# Design review: a minibinder against a Sphingobacterium glyoxalase-family protein

The target is a glyoxalase/fosfomycin resistance/dioxygenase domain-containing protein from Sphingobacterium: MKITGGKNIAIKVPVSKYQETVDFYTRTLGLQASEIHTPDHPTVKKSTKIFFGDNTLWLDATEQVSRTEAWFELLTDNLAETEEHLQRANIAFEDDLEQIPAHMHWIKDRSETYLS

The starting minibinder has 81 residues: GIEDMPEEYIDALFISLKDGRGDAGDLIRDILVREFGVSEERAKEIANEMQLAFYYLLHENLSDEELERRGREAIREILRR

In silico complex, binder last:
């Protein structure tokens, strides 16, 4: 079993702060970005995808947070073995936090930073 | 109908959803309304469906080849509705 970091990083941003956050990365810093509107998504109504070096930074507008929260993608070469390993470490899957594909999970690290 | 949209338009929609700039839906709505005569309201619905599909696809960490295959399929499926 090998776990590595993925390319996707998501910053969950309160709706009231979304546009100023987008403006910081795009206008102030000049980074390339694309906005995607998702009104039919249960929690994230729009998101800005930012090209961030070898990573993709997603600024997700949601009413589910009162403060900015960071979510980091993890990759595994053996999902079943990884799931067993996390269960043995008493890490609960929190797949109900946001709608995601069935082969993915949300988990929290000990600092309450969300991982997928 | 839009279900038979020529491939060059599918290419433009895919690139906009994958690597475009600004609001990903603007190009989609413009193409549907101006080139295919779709109502503004229906074009908005289609654009929203495509943007949501790509929101999930882009999070799946797919290879460029697989993203293109699945992305084009998702576009065509939504157009057939």
């Amino acid at each position: 079993m090998k776990i590595t970091g993925g390319k996707n990083i998501a910053i969950k941003v309160p709706v009231s702060k979304y546009q100023e956050t987008v403006d910081f990365y795009t206008r102030t810093l000049g980074l390339q970005a694309s906005e995607i509107h998702t009104p039919d998504h249960p929690t994230v109504k729009k998101s800005t995808k930012i090209f961030f070096g070898d990573n993709t930074l997603w600024l997700d507008a949601t009413e589910q947070v009162s403060r900015t929260e960071a979510w980091f993608e993890l990759l595994t070469d053996n999902l079943a073995e990884t799931e067993e390993h996390l269960q043995r470490a008493n890490i609960a899957f929190e797949d109900d936090l946001e709608q995601i594909p069935a082969h993915m999970h949300w988990i929290k690290d000990r600092s309450e930073t969300y991982l997928s | 109908g839009i279900e038979d949209m020529p491939e060059e338009y599918i290419d433009a929609l895919f690139i906009s959803l994958k690597d475009g700039r600004g609001d990903a839906g603007d190009l989609i709505r413009d193409i549907l309304v101006r080139e295919f005569g779709v109502s503004e309201e229906r074009a908005k619905e289609i654009a929203n469906e495509m943007q949501l599909a790509f929101y999930y696809l882009l999070h799946e960490n797919l290879s460029d080849e697989e993203l293109e295959r699945r992305g084009r399929e998702a576009i065509r499926e939504i157009l057939r509705r």

The target site comprises a strand running through S34 to H37, the loop from T38 to H41, and nearby strands bearing N8, K49 and W58. At the start, the binder's loop after helix 1 pairs with the backbone of target E35, while helix 3 lies across target H37, H41 and W58.

All structures and binding effects here come from computation rather than measurement. Each mutant is compared with its parent, the best design so far.

## 1. Positions 18 and 24

K to N at position 18, with A to L at position 24, is predicted to strengthen binding. In helix 2, A24 only grazes target E35, whereas L24 pairs with its backbone and rests against target S34 and I36. The larger hydrophobic side chain may help seat the binder on this strand, though its effect is not isolated.

Position 18, in helix 1, keeps its backbone hydrogen bond to target K49. Elsewhere, bonds form to target H37 and N8, while binder D19 loses its salt bridge. This mutant becomes the parent.

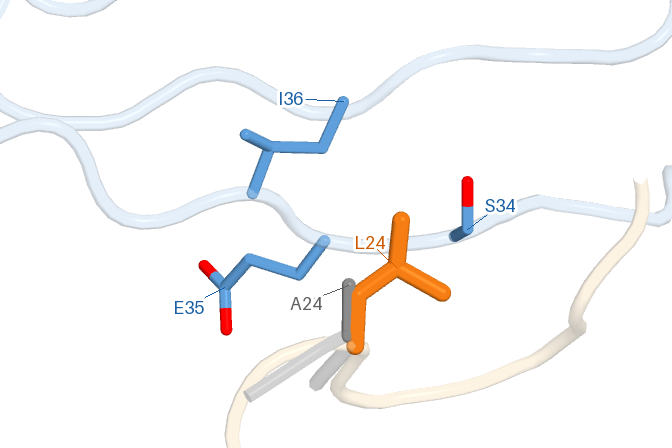
A to L at position 24 beside target S34, E35 and I36, with the old side chain gray, the new orange and target residues blue. Each close-up shows one of several predicted models, with close polar atoms joined by dashes; the text follows the consensus of the predictions, so the two can differ.

## 2. Positions 18 and 59

N to Y at position 18 and H to A at position 59 are predicted to weaken binding greatly. No reliable pose emerges. Alanine removes the helix 3 ring that meets target W58, but added bulk at 18 could also be responsible.

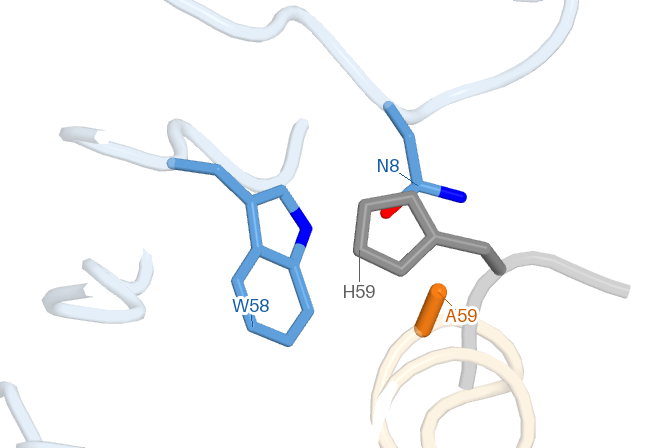
H to A at position 59, with target N8 and W58.

## 3. Positions 18 and 21

With N to T at position 18 and R to T at position 21, the modelled interface improves. The backbone bond to target K49 persists. Loop residue R21 lies against target Q32 and F51, whereas T21 merely brushes target A33 and S34, so the contacts do not explain the gain. Both substitutions carry forward.

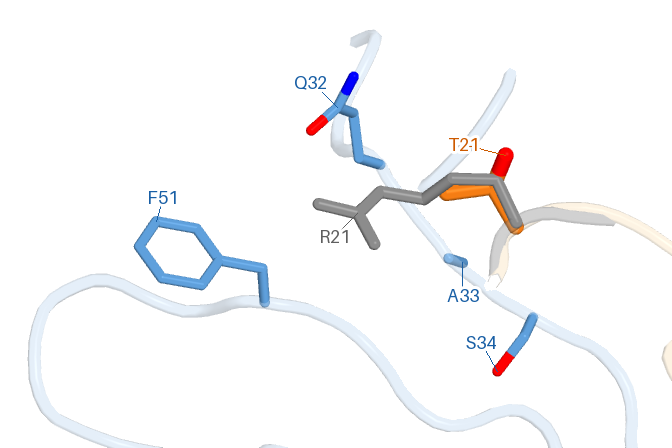
R to T at position 21, with target Q32, A33, S34 and F51.

## 4. Positions 51 and 55

Q to Y at position 51 and Y to F at position 55 are expected to reduce affinity sharply. In the parent's helix 3, Q51 hydrogen-bonds to the backbone of target H37, and Y55 to target D60. The mutant has no dependable placement, perhaps because it lacks the amide and hydroxyl that make these bonds.

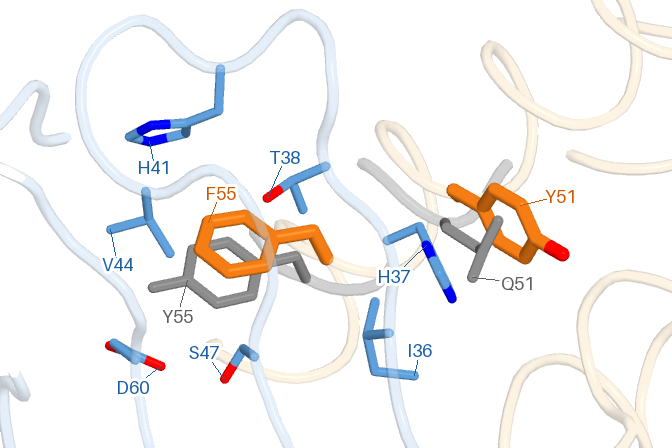
Q to Y at position 51 and Y to F at position 55, with target residues including H37, H41 and D60.

## 5. Positions 18, 24 and 62

T to N at position 18, L to E at position 24 and L to P at position 62 are together predicted to improve binding. The pose shifts: binder G20 takes over backbone pairing with target E35 from G22, which now bonds to target H37. Binder N48 gains a hydrogen bond to target D40.

Like leucine, E24 covers target I36, but it also bonds to the backbone of target H37, suggesting that a long side chain with a polar tip suits this spot. Neither N18 nor loop residue P62 holds a steady contact, though either might influence the shift. All three enter the parent.

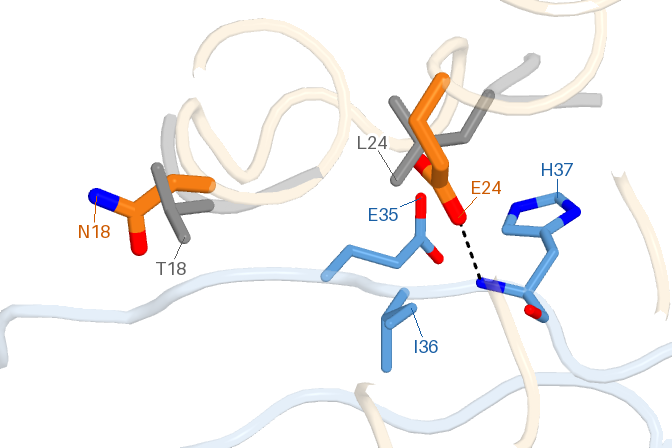
L to E at position 24 and T to N at position 18 near target E35, I36 and H37, with the old binder overlaid on the new pose.

## 6. Positions 22, 56 and 61

G to Y at position 22, Y to L at position 56 and N to Q at position 61 are predicted to impair binding severely, leaving the pose uncertain. Binder Y56 has only glancing contacts, so the loops seem likelier causes. Tyrosine may distort the backbone facing target H37, and the longer glutamine may miss N61's hydrogen bonds to target N8 and T56.

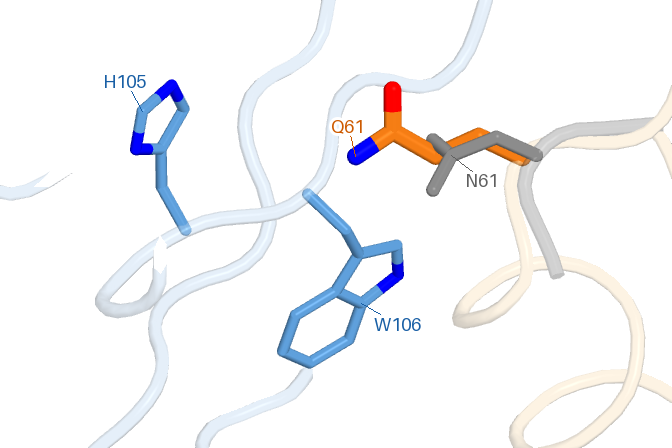
N to Q at position 61, overlaid on the new pose near target H105 and W106.

## 7. Positions 21, 55 and 56

The mutant with T to K at position 21, Y to L at position 55 and Y to Q at position 56 is predicted to bind far worse. It cannot be placed reliably. Parent residues T21 and Y56 are peripheral, but Y55 spans target I36, T38, H41, S47 and W58, a surface leucine probably cannot fill.

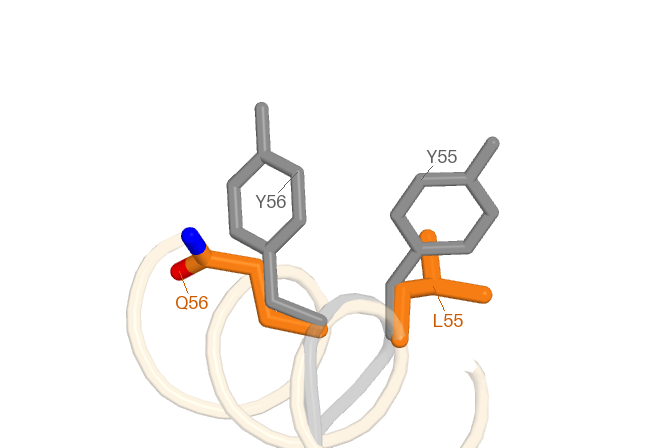
Y to L at position 55 and Y to Q at position 56, overlaid on the new pose with no target residue close enough to draw.

## 8. Positions 20 and 59

With G to Q at position 20 and H to M at position 59, the modelled interface deteriorates drastically, and no trustworthy pose remains. Pairing with target E35 may need glycine's backbone freedom, while methionine may fit target W58 less well than histidine does.

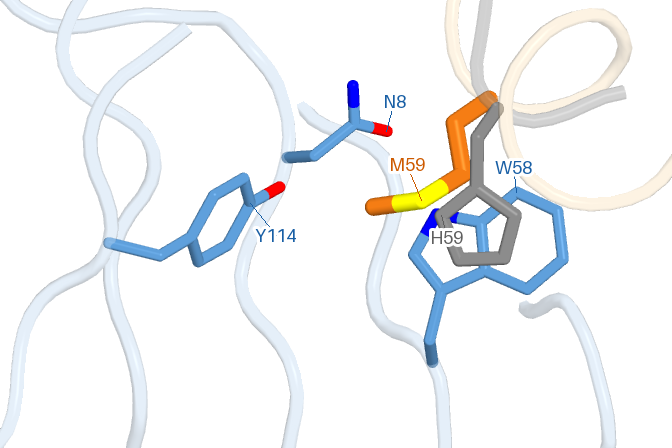
H to M at position 59, with target N8, W58 and Y114.

## 9. Positions 54 and 58

F to Y at position 54 and L to R at position 58 are expected to reduce affinity greatly. These helix 3 residues cover target I36 and W58, respectively. Adding a hydroxyl and a charge plausibly disrupts that hydrophobic packing, although the new arrangement is too uncertain to confirm it.

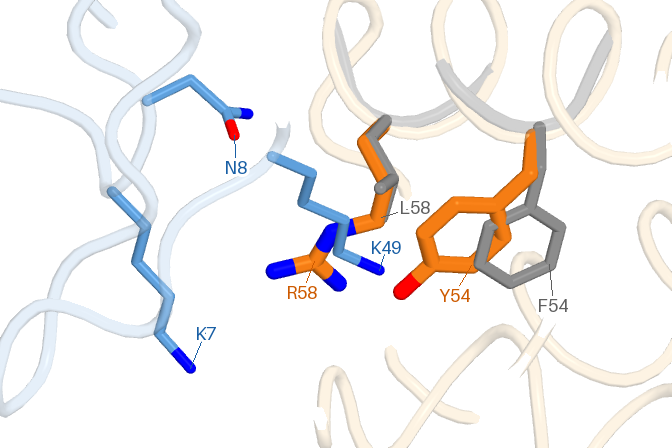
F to Y at position 54 and L to R at position 58, overlaid on the new pose near target K7, N8 and K49.

## 10. Positions 24, 51 and 59

E to T at position 24, Q to S at position 51 and H to V at position 59 are predicted to weaken binding substantially. V59 preserves the contacts with target N8 and W58. However, binder positions 22, 24 and 51 all lose their hydrogen bonds to target H37, and binder F54 leaves target I36. Threonine and serine appear too short to reach the strand, and a new bond from Y55 to target E98 does not compensate.

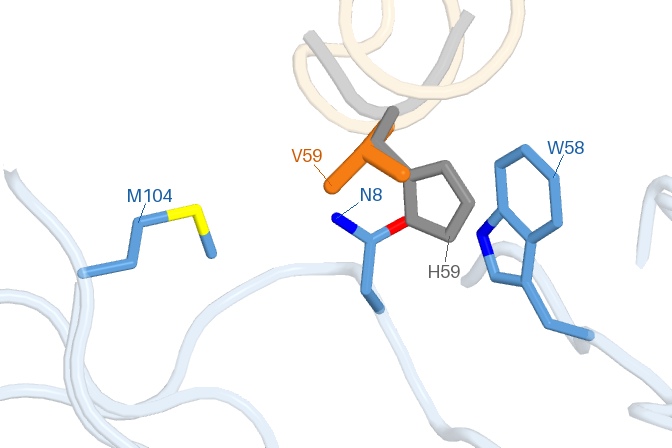
H to V at position 59, with target N8, W58 and M104.

## 11. Positions 22 and 48

G to Y at position 22, paired with N to Y at position 48, is predicted to impair binding heavily. No clear pose results. The bulky rings may disturb both G22's bond to target H37 and the fit of N48, in helix 3, against target P39 and D40.

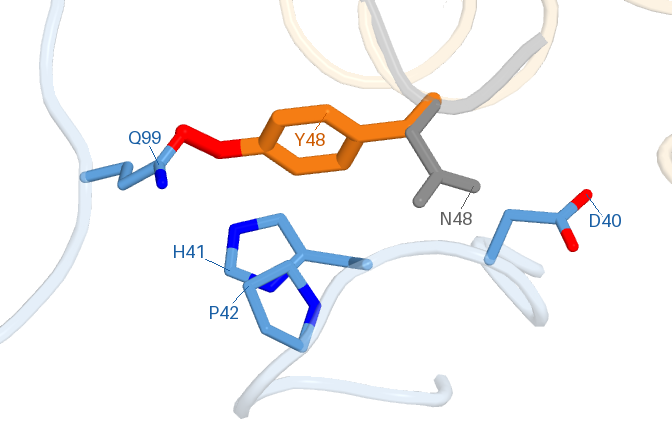
N to Y at position 48, overlaid on the new pose near target D40, H41, P42 and Q99.

## 12. Positions 22, 48 and 51

Combining G to N at position 22, N to I at position 48 and Q to H at position 51 gives a mutant predicted to bind much worse, with its placement unresolved. All three parent residues hydrogen-bond to target H37 or D40. Isoleucine's side chain cannot do so, but any of the substitutions could contribute.

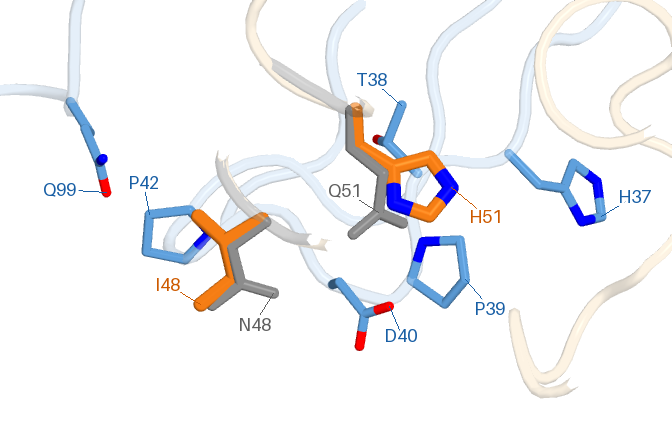
N to I at position 48 and Q to H at position 51, overlaid on the new pose near target residues including H37, P39 and D40.

## 13. Positions 20 and 49

G to L at position 20 and E to Q at position 49 are expected to reduce affinity steeply, yielding no credible pose. Binder E49, in helix 3, hardly reaches target D40, so losing the glycine that pairs with target E35 is the likelier cause.

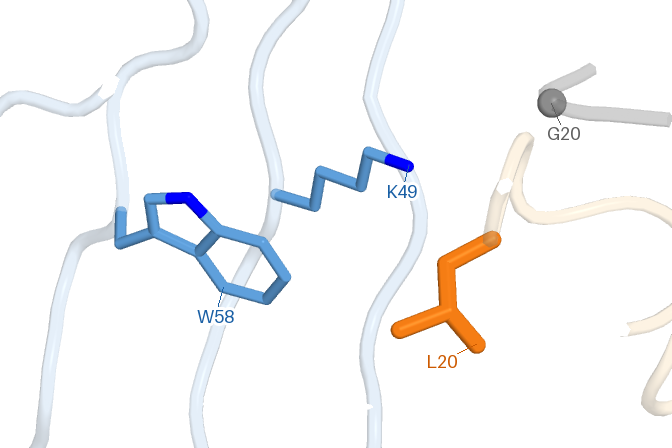
G to L at position 20, overlaid on the new pose near target K49 and W58.

## 14. Positions 20 and 52

After G to N at position 20 and L to Y at position 52, the modelled interface deteriorates severely. As with the other G20 replacements, the pose is unreliable. Tyrosine might also crowd target D40 and H41, where L52 of helix 3 sits.

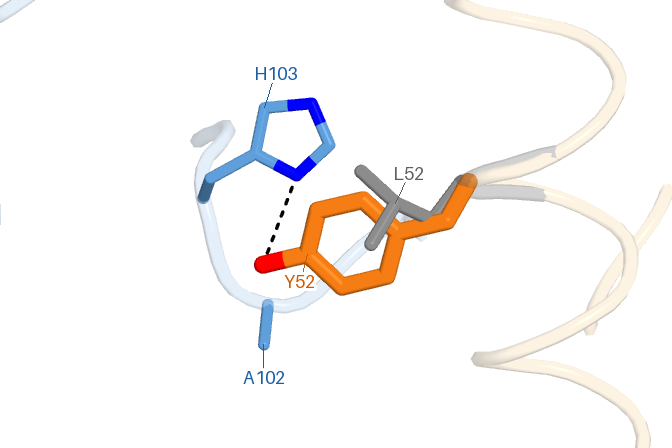
L to Y at position 52, overlaid on the new pose near target A102 and H103.

## 15. Positions 49 and 51

E to R at position 49 and Q to M at position 51 are predicted to weaken binding. Despite its complementary charge, R49 still only skims target D40. M51 lies against target H37 and P39 but lacks glutamine's hydrogen bond, and binder G22 and N48 lose theirs too. Packing alone seems a poor replacement for this polar network.

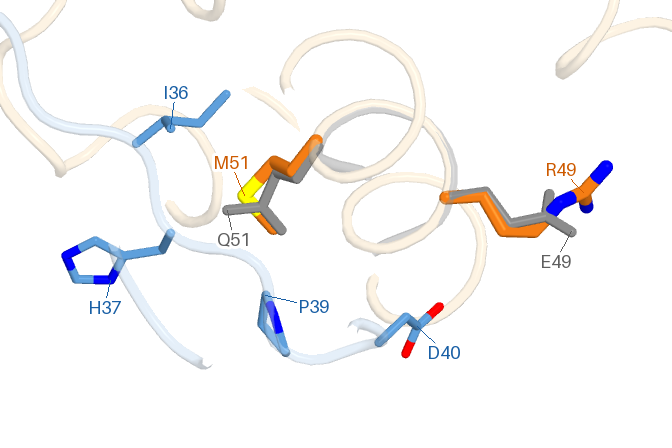
E to R at position 49 and Q to M at position 51, with target I36, H37, P39 and D40.

## 16. Positions 56 and 61

Y to H at position 56 and N to Y at position 61 are predicted to impair binding greatly, with no convincing pose. Tyrosine probably cannot reproduce N61's bonds to target N8 and T56. Both mutants at 61 also alter 56, however, so the effects remain entangled.

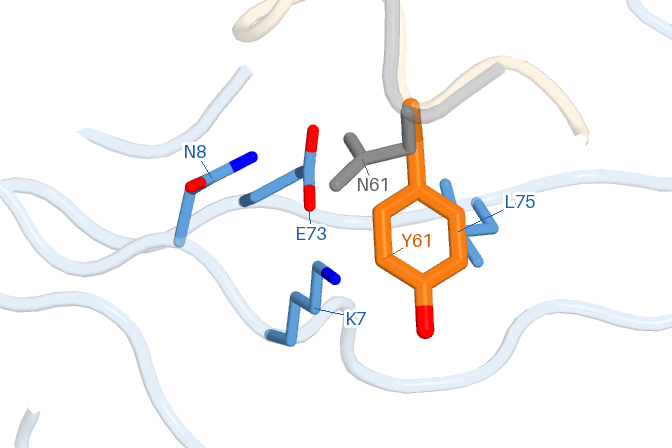
N to Y at position 61, with target K7, N8, E73 and L75.

## What the target wants

Mutant 5 is the best design and is predicted to bind far better than the start, differing from it by N18, T21, E24 and P62: GIEDMPEEYIDALFISLNDGTGDEGDLIRDILVREFGVSEERAKEIANEMQLAFYYLLHENPSDEELERRGREAIREILRR

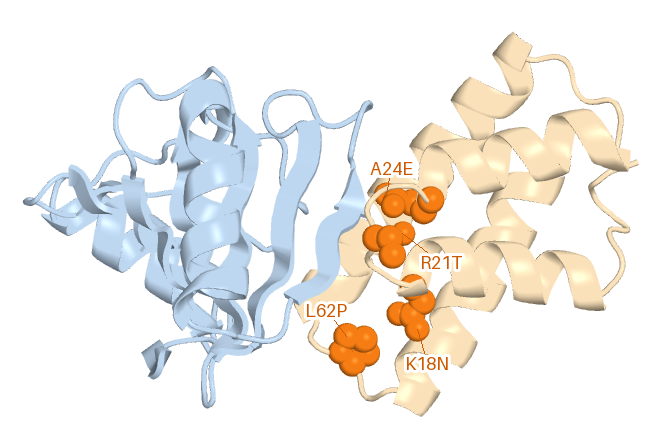
The final complex, with the target pale blue, the binder pale orange and side chains that differ from the start as orange spheres.

The predictions favor a binder that hydrogen-bonds along target E35 to H37, using glycines at 20 and 22 and long polar side chains, E24 and Q51. They also favor compact amides at 48, facing target D40, and at 61, facing target N8 and T56.

Between those amides, helix 3 supplies the packing: hydrophobic L52, F54 and L58 against target H41, I36 and W58, respectively, a broad aromatic Y55, and H59 beside target W58.

The models argue against replacing either glycine, shortening 24 or 51, removing the amide at 51, shrinking 55, adding bulk at 48, 52 or 61, or making 54 and 58 more polar. Every mutant combines substitutions, so these preferences for individual positions remain inferences.